Substitutions in a helical minibinder against a bacterial nucleotidyltransferase domain

The target, a bacterial polymerase beta nucleotidyltransferase domain-containing protein: MNKKRQILSALESYFIHKAEIYHIDMVFLYGSWAAGLPKIESDVDIAVVFDKEMGREELFEIITTLSLELTNLLKIETDVLYIDEEFSKPMLYYNAIVHGVPVYIKSFTRYVDKRLYAIYQMEDFSIFGSRWQAEILERRMEKLNKVNSQEPEDRIQEPE

The starting design, a 63-residue minibinder: SREEMIEGYERDVALFRAILRVLRGRLAAERDSDRRERIEHDIAIIERLLAEAQRKLAEVKAQ

Structure prediction before any mutation:
């Protein structure tokens, strides 16, 4: 789709020049444009990871400035999501990082770390459905400590 | 379109291969058995994603 490629190219060019100024580590295009399913008036959805901690006021100023500058650049309303270090919205951040399209990456090794973190946070977020697995793991850790005391309970399925 | 799907899957394949190169380098340098196990788990996750992207790419190219 030609419009998606135009958006990606404009975003890549913008962030090559602006990322250092705004202390940006990674940028992802996500949402309907990234999925290739935009509707006529779909907003452009951008997610940003910064390379340093920032205060609330500085974050608000940068996010607002990015949204305004990108809306003006693209002529499409552009929403900017801040991905915080505490990963407070794990499903939303996972969608942006894992299903989104990387537009800018300052450090590929930090991107690898963030992507894996997003995957693990999603697994932790859904732990209700795997609560018994967590209990089994905890017992295995305690059992490994006592296995040096070795009591193979029986679970001796033969290792396959 | 078909061409857009192919381009997307090719991008995914390239990305996962680059991630695996980083992880395999980490594994080769790591000596602690617990840390190695975690890196091996990370590699397994990315290998599954790569295989799925390769499978989808092959399916689209076969139509």
């Amino acid at each position: 789709m030609n419009k998606k490629r135009q958006i990606l190219s404009a975003l890549e060019s913008y962030f090559i020049h602006k990322a250092e100024i705004y202390h940006i580590d990674m940028v992802f295009l996500y949402g309907s444009w990234a999925a290739g399913l935009p509707k006529i008036e779909s907003d452009v959805d951008i997610a940003v990871v910064f390379d340093k901690e920032m205060g609330r006021e500085e974050l608000f100023e940068i996010i607002t400035t990015l949204s305004l500058e990108l809306t003006n650049l693209l002529k499409i309303e552009t929403d900017v999501l801040y991905i915080d270090e505490e990963f407070s919205k794990p499903m939303l951040y996972y969608n942006a990082i894992v299903h989104g399209v990387p537009v800018y990456i300052k450090s590929f090794t930090r991107y690898v770390d963030k992507r894996l973190y997003a995957i693990y946070q999603m697994e932790d977020f859904s732990i209700f459905g795997s609560r018994w697995q967590a209990e089994i793991l905890e017992r295995r850790m305690e059992k490994l400590n006592k296995v040096n005391s070795q009591e193979p309970e029986d679970r001796i399925q033969e290792p396959e | 379109s078909r061409e857009e799907m192919i381009e997307g899957y090719e991008r995914d394949v390239a990305l996962f291969r680059a991630i695996l190169r980083v992880l395999r380098g980490r594994l080769a340098a790591e000596r602690d058995s617990d840390r190695r196990e975690r890196i091996e788990h990370d590699i397994a996750i990315i290998e599954r994603l790569l295989a799925e992207a390769q499978r989808k790419l092959a399916e689209v190219k076969a139509q």

The site is mostly a helical stretch of the target, where nonpolar F108, Y111, V112, L116, I119 and Y120 are interspersed with charged D113 and R115. Strand residue V101 and the N-terminal region extend it. The binder's first helix covers the F108 and V112 end, and its second covers L116 through Y120.

All structures and outcomes here are model predictions, so experiments could show different effects on binding. Each variant is built on, and compared with, the best design so far, which I call the working design. Substitutions always refer to the binder.

1. I19L+R26Q changes the first helix in two places. I19 rests against target F108, Y111 and V112, and R26 forms a salt bridge with target D113. The calculation strongly disfavors the pair, and no reliable bound arrangement emerges. Leucine branches differently from isoleucine and glutamine lacks the positive charge, so either a poorer fit or the missing salt bridge could be responsible.

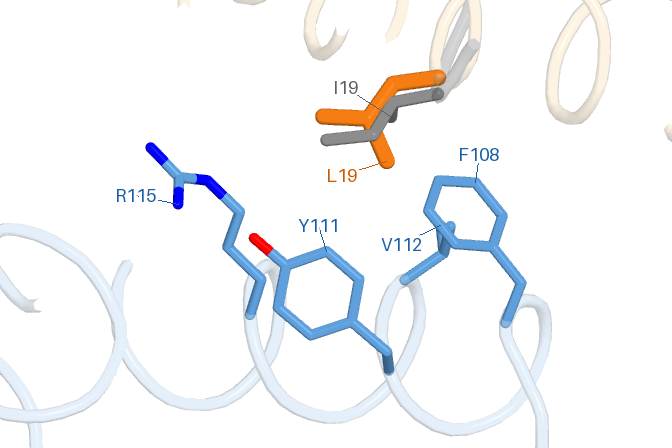
I19L on the earlier pose near target F108, Y111, V112 and R115, with the old side chain gray, the new one orange and target residues blue. Throughout, dashed lines are the polar contacts of just the one model drawn; the text counts only contacts that most of the models share.

2. F16L replaces a ring that lies against target R115. This variant comes out far behind in the prediction and cannot be placed on the target with confidence. An aromatic face can support an arginine side chain, and the starting design may depend on that contact.

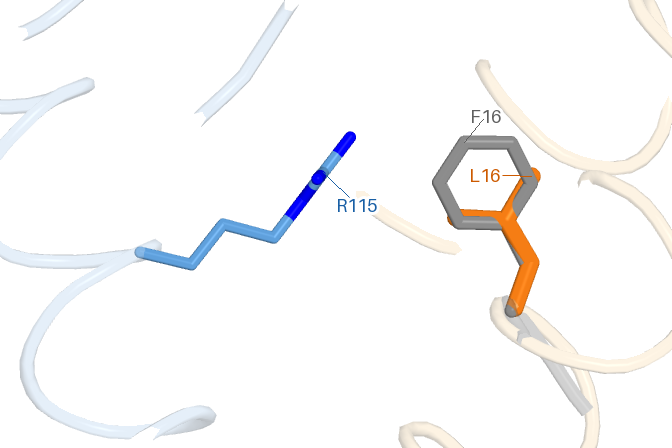
F16L laid onto the earlier pose, beside target R115.

3. L15W enlarges a residue that nestles against target F108 and Y111. It is heavily disfavored by the calculation, with no dependable pose. The likely problem is that the space by those two rings suits leucine but cannot take a broad, rigid indole.

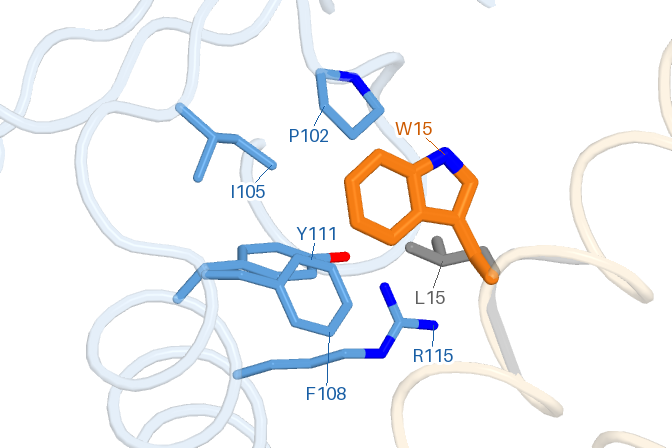
L15W laid onto the earlier pose, among target P102, I105, F108, Y111 and R115.

4. L23I+L49I alters both helices. L23 touches target V112, while L49 has no consistent target contact. The pair comes out behind, and its placement is uncertain. Isoleucine branches close to the backbone and suits helices less well than leucine, which could matter at either position.

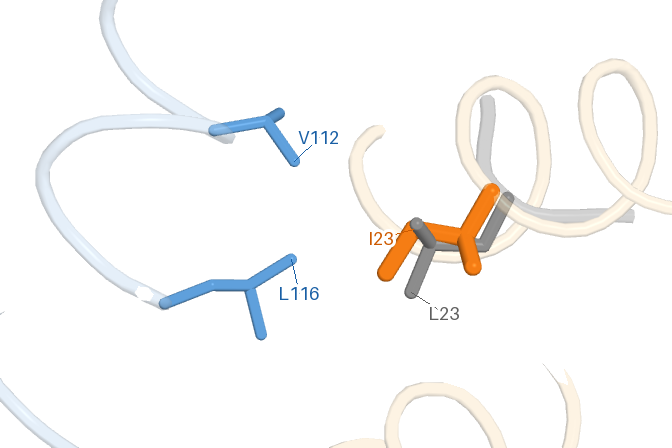
L23I with target V112 and L116.

5. H41K swaps out a second-helix histidine that leans on target Y120. The calculation favors it, and K41 enters the working design. The lysine only grazes Y120, so the contacts do not explain the gain. Its positive charge or greater preference for helices may contribute.

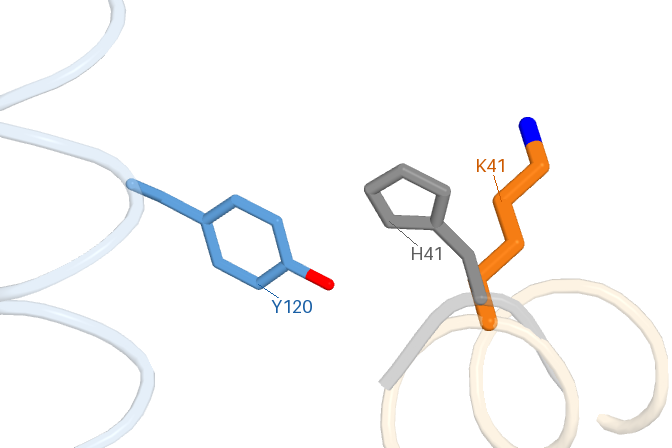
H41K beside target Y120.

6. E37A trims a second-helix glutamate with no lasting hold on the target. This comes out ahead in the prediction and is kept. A37 makes no steady contact either, but the binder shifts and its K41 now settles against target Y120. The benefit looks indirect: E37 sits one turn from K41, so removing its charge may free the lysine, and alanine also supports a helix well.

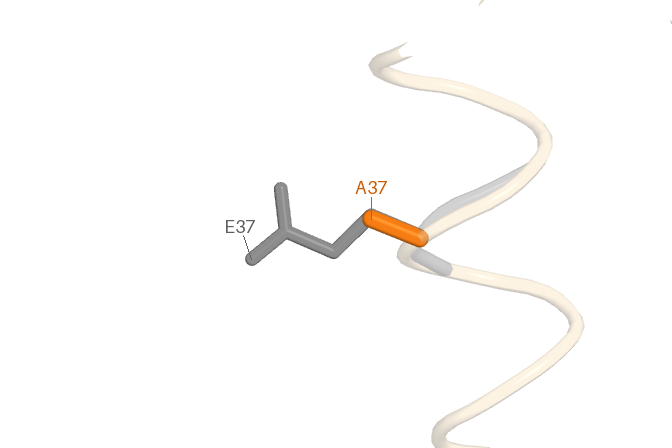
E37A, with the old binder laid onto the new pose and no target residue close enough to draw.

7. L23V shortens the leucine that meets target V112. The prediction puts it far behind. The binder moves, and V23 only brushes target V112 and L116. Valine probably lacks the reach to fill this spot, and like the isoleucine in variant 4, it brings a branch close to the helical backbone.

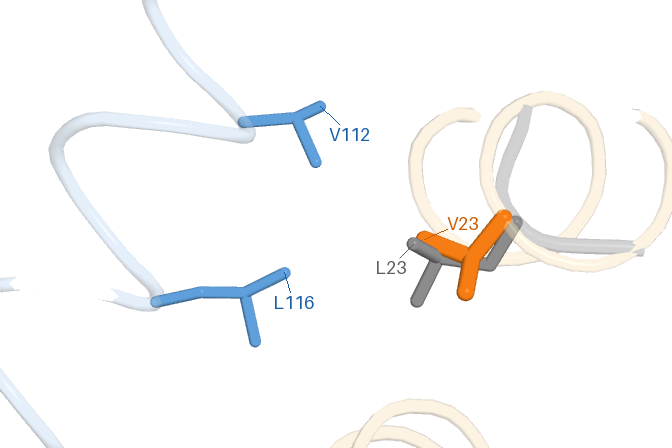
L23V near target V112 and L116, with the old binder laid onto the new pose.

8. F16L returns, now alongside K41 and A37, with F16 still lying against target R115. This time it is favored by the calculation and joins the working design. L16 makes only slight contact with R115, but the pose shifts and binder L15 picks up target P102. Perhaps the second-helix changes have made the ring dispensable, letting a smaller side chain improve how the first helix sits. Set against variant 2, this shows that a substitution's effect can reverse with its background.

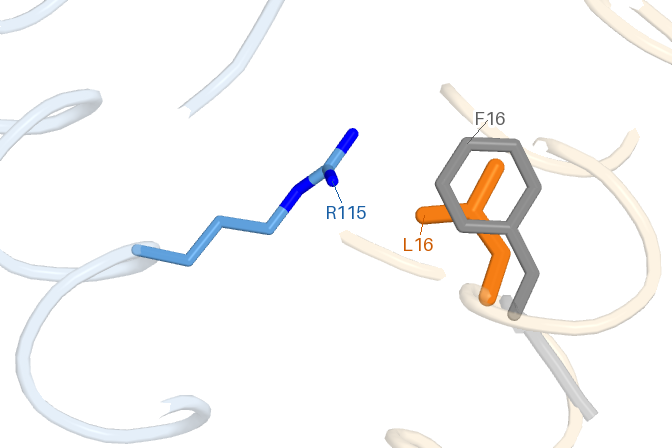
F16L next to target R115.

9. D34A removes a second-helix charge that has no regular target partner. The prediction is essentially unchanged, so D34 stays. A34 also remains off the interface. A hydrogen bond appears far away, between binder E4 and target N2, without any clear benefit.

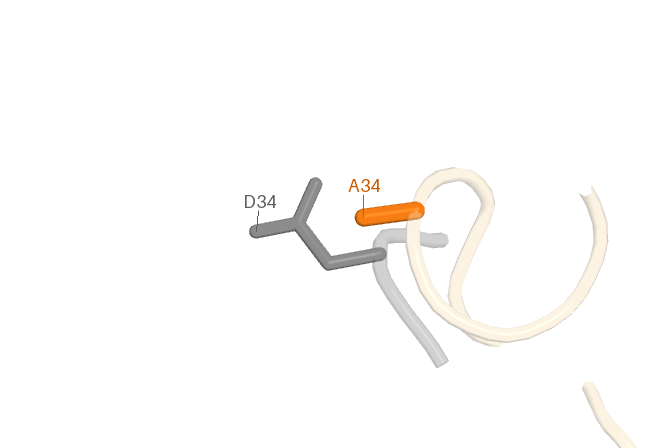
D34A, with no target residue close enough to draw.

10. A14R puts a long, charged side chain at a first-helix position with no steady target contact. The calculation disfavors it. R14 finds no partner on the target, so contacts offer no explanation. One possibility is repulsion from the binder's own R11 and R17, each about a turn away.

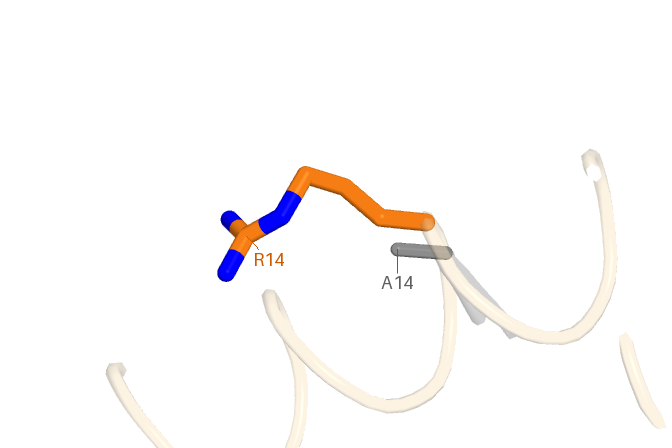
A14R, with no target residue near enough to show.

11. A53V adds bulk in the second helix, where the alanine makes no consistent contact with the target. It comes out a long way behind, and no trustworthy pose is found. With no direct contact to lose, the cause may be internal: valine could weaken the helix or disturb how the two helices fit together.

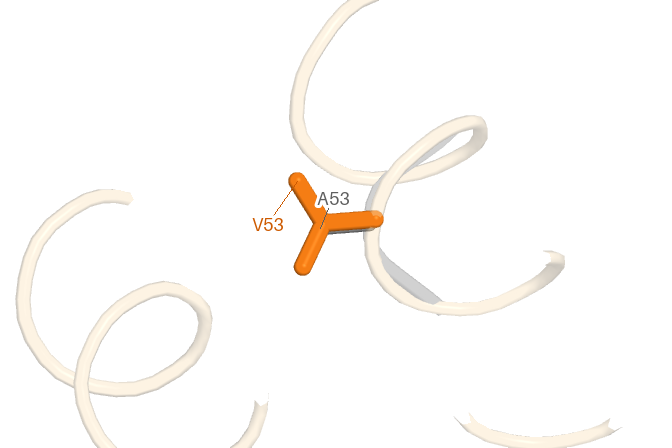
A53V laid onto the earlier pose, with no target residue close enough to draw.

12. E4H+R26V changes two charged residues. E4 just skims target N2 and G36, while R26 makes a salt bridge with target D113 and a hydrogen bond to the backbone of target T109. The pair is strongly disfavored by the calculation and gives no convincing bound structure. Valine can make neither of the arginine's interactions, so R26V is the likelier cause. As in variant 1, though, a second substitution prevents a firm assignment.

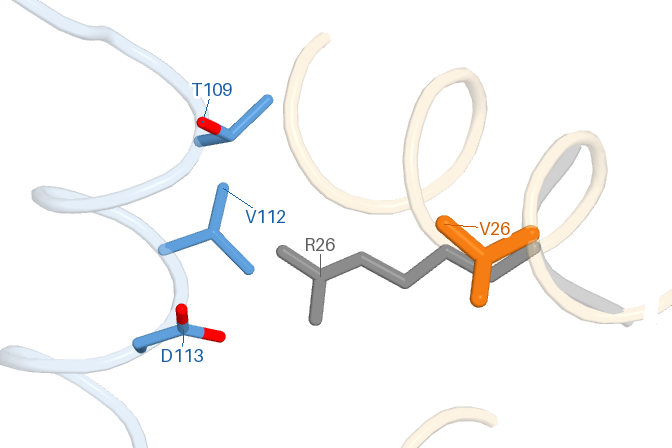
R26V laid onto the earlier pose, near target T109, V112 and D113.

13. K41L replaces the lysine that now rests on target Y120. In the prediction, this falls far behind. The binder shifts and L41 has no steady target contact. Histidine and lysine both reach the tyrosine and both have polar ends, so this position seems to need more than a nonpolar side chain.

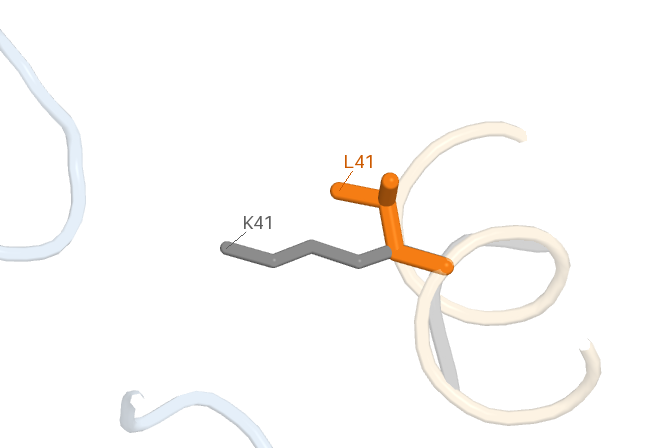
K41L, with the old binder laid onto the new pose and no target residue close enough to draw.

14. L49Q+E52D changes neighboring turns of the second helix. L49 lightly touches target I119, and E52 has no stable target contact. The pair comes out ahead, and both substitutions are carried forward. Q49 hydrogen bonds to target R115, while D52 stays off the interface. Binder I19 also gains contact with R115, and binder E4 with target N2. Trading a marginal nonpolar contact for an amide that accepts a hydrogen bond from arginine is a plausible reason, though this variant alone cannot separate the two changes.

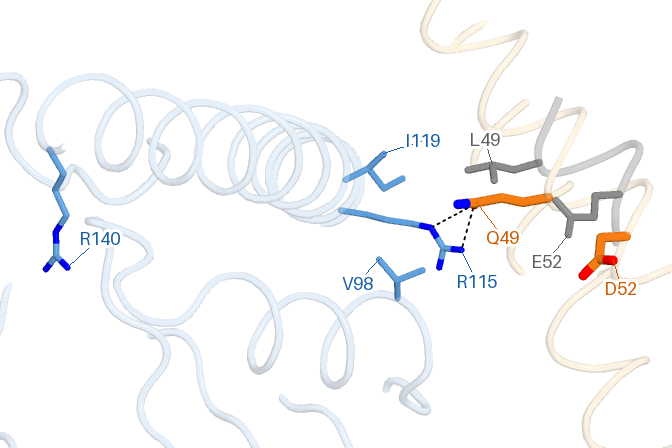
L49Q+E52D with target V98, R115, I119 and R140.

15. R11E reverses the charge of a residue that lies against target V101, close to the like charge of target K4. It comes out about level in the prediction, and R11 is retained. E11 forms a salt bridge with target R5 but gives up the V101 contact. Better charge pairing and lost packing may roughly cancel.

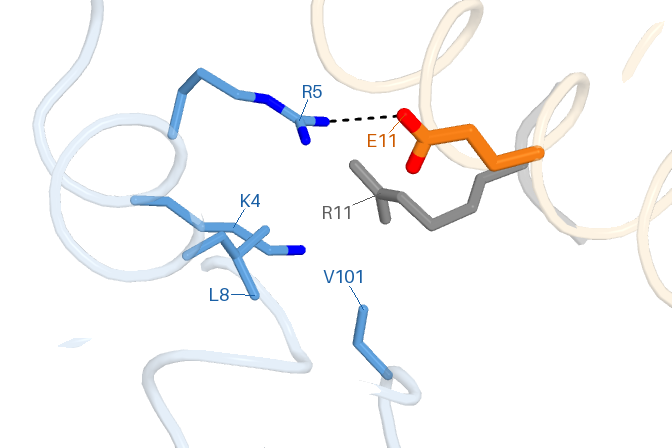
R11E among target K4, R5, L8 and V101.

16. Q49L restores leucine in place of the glutamine that hydrogen bonds to target R115, leaving D52 as it is. The calculation disfavors the reversal. L49 again makes only a glancing contact with target I119, and binder E4 loses its packing against target N2. This isolates position 49 and supports the idea that glutamine contributes to the gain in variant 14, probably through its hydrogen bond.

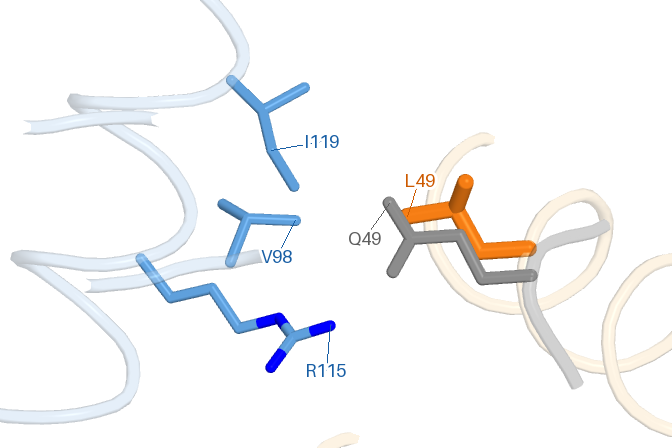
Q49L near target V98, R115 and I119.

17. D42Y replaces an aspartate that sits against target L116 and hydrogen bonds to target Y120. The variant comes out behind. Y42 keeps the L116 contact but loses the hydrogen bond. Binder L23 gains L116 and binder K41 forms a salt bridge with target E123, but binder I45 loses Y120 and binder I46 loses L116. The large ring seems to disrupt the second helix's close fit, at a cost the new contacts do not repay.

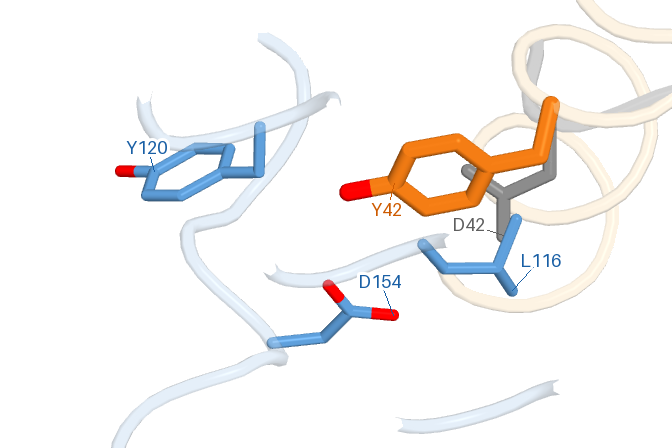
D42Y near target L116, Y120 and D154, with the old binder laid onto the new pose.

18. R35K+E40Q alters two second-helix residues, neither in steady contact with the target. The calculation shows no real preference, so the working design is unchanged. K35 and Q40 likewise stay clear of the target, consistent with exposed positions that tolerate similar polar side chains.

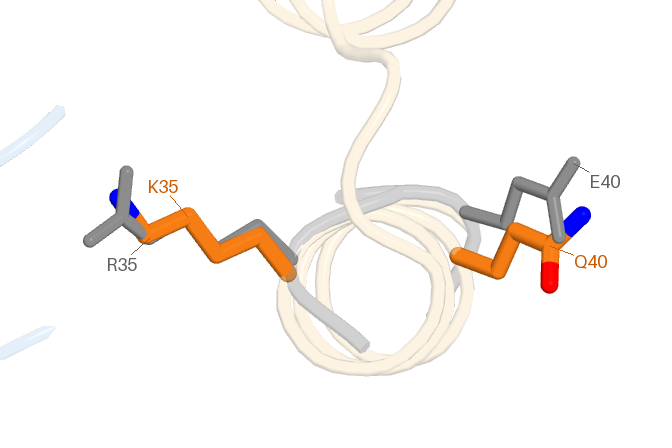
R35K+E40Q, with no target residue close enough to draw.

19. L16P puts proline in the middle of the first helix, where leucine has only a faint contact with target R115. It is disfavored by the calculation. P16 has no steady target contact, and binder R11 loses target V101. Proline cannot donate a backbone hydrogen bond and probably distorts the helix that presents much of the interface.

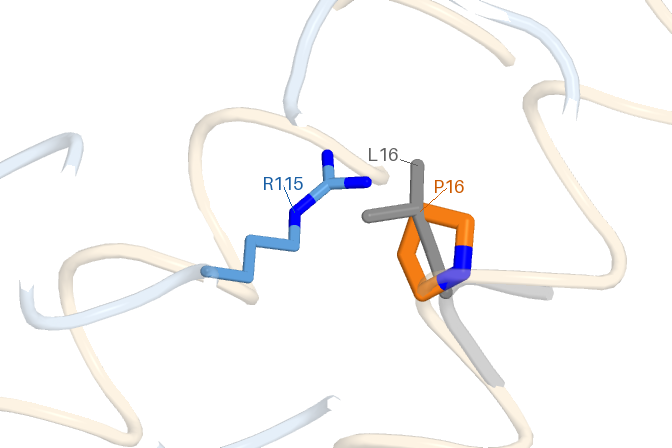
L16P beside target R115.

The best design overall is variant 14, which carries F16L+E37A+H41K+L49Q+E52D. It comes out far ahead of the starting design in the prediction, and its interface is modelled with confidence.

Its sequence: SREEMIEGYERDVALLRAILRVLRGRLAAERDSDRRARIEKDIAIIERQLADAQRKLAEVKAQ

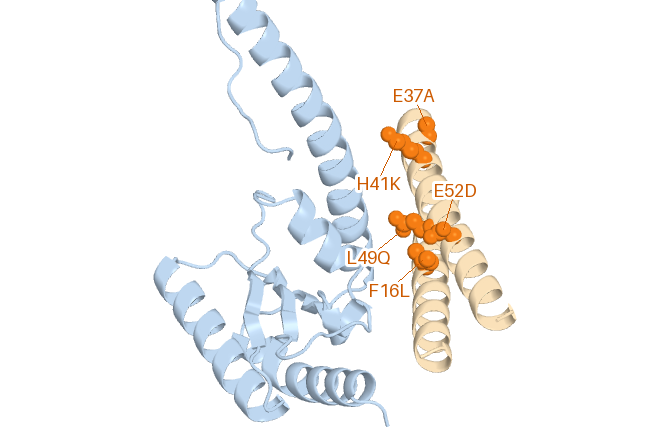
The final complex, with the target pale blue, the binder pale orange and side chains that differ from the start shown as orange spheres.

For this target, the predictions favor a nonpolar core of closely fitted, modestly sized side chains. On the binder's first helix, L15, A18, I19, V22 and L23 cover target F108, Y111 and V112, with L15 also reaching target P102. On the second, I45 and I46 cover target L116, I119 and Y120. Leucine is preferred to tryptophan at 15 and to valine at 23, while A18, V22, I45 and I46 are supported only by their modelled contacts.

Around that core, the predictions favor polar partners on the binder: lysine at 41 against target Y120, aspartate at 42 to hydrogen bond with that tyrosine, and glutamine at 49 for target R115. Arginine at 26, paired with target D113, also looks worth keeping, although it is never changed alone. Near the target's N-terminus, binder E4 meets N2 and binder E7 pairs with R5, and binder position 11 accepts arginine or glutamate about equally.

Away from direct contact, alanine is favored at binder positions 14, 37 and 53 over the alternatives tried. Leucine at 16 is favored only once K41 and A37 are present. The predictions argue against large rings at 15 or 42, leucine at 41 or 49, valine at 23 or 53, and proline at 16.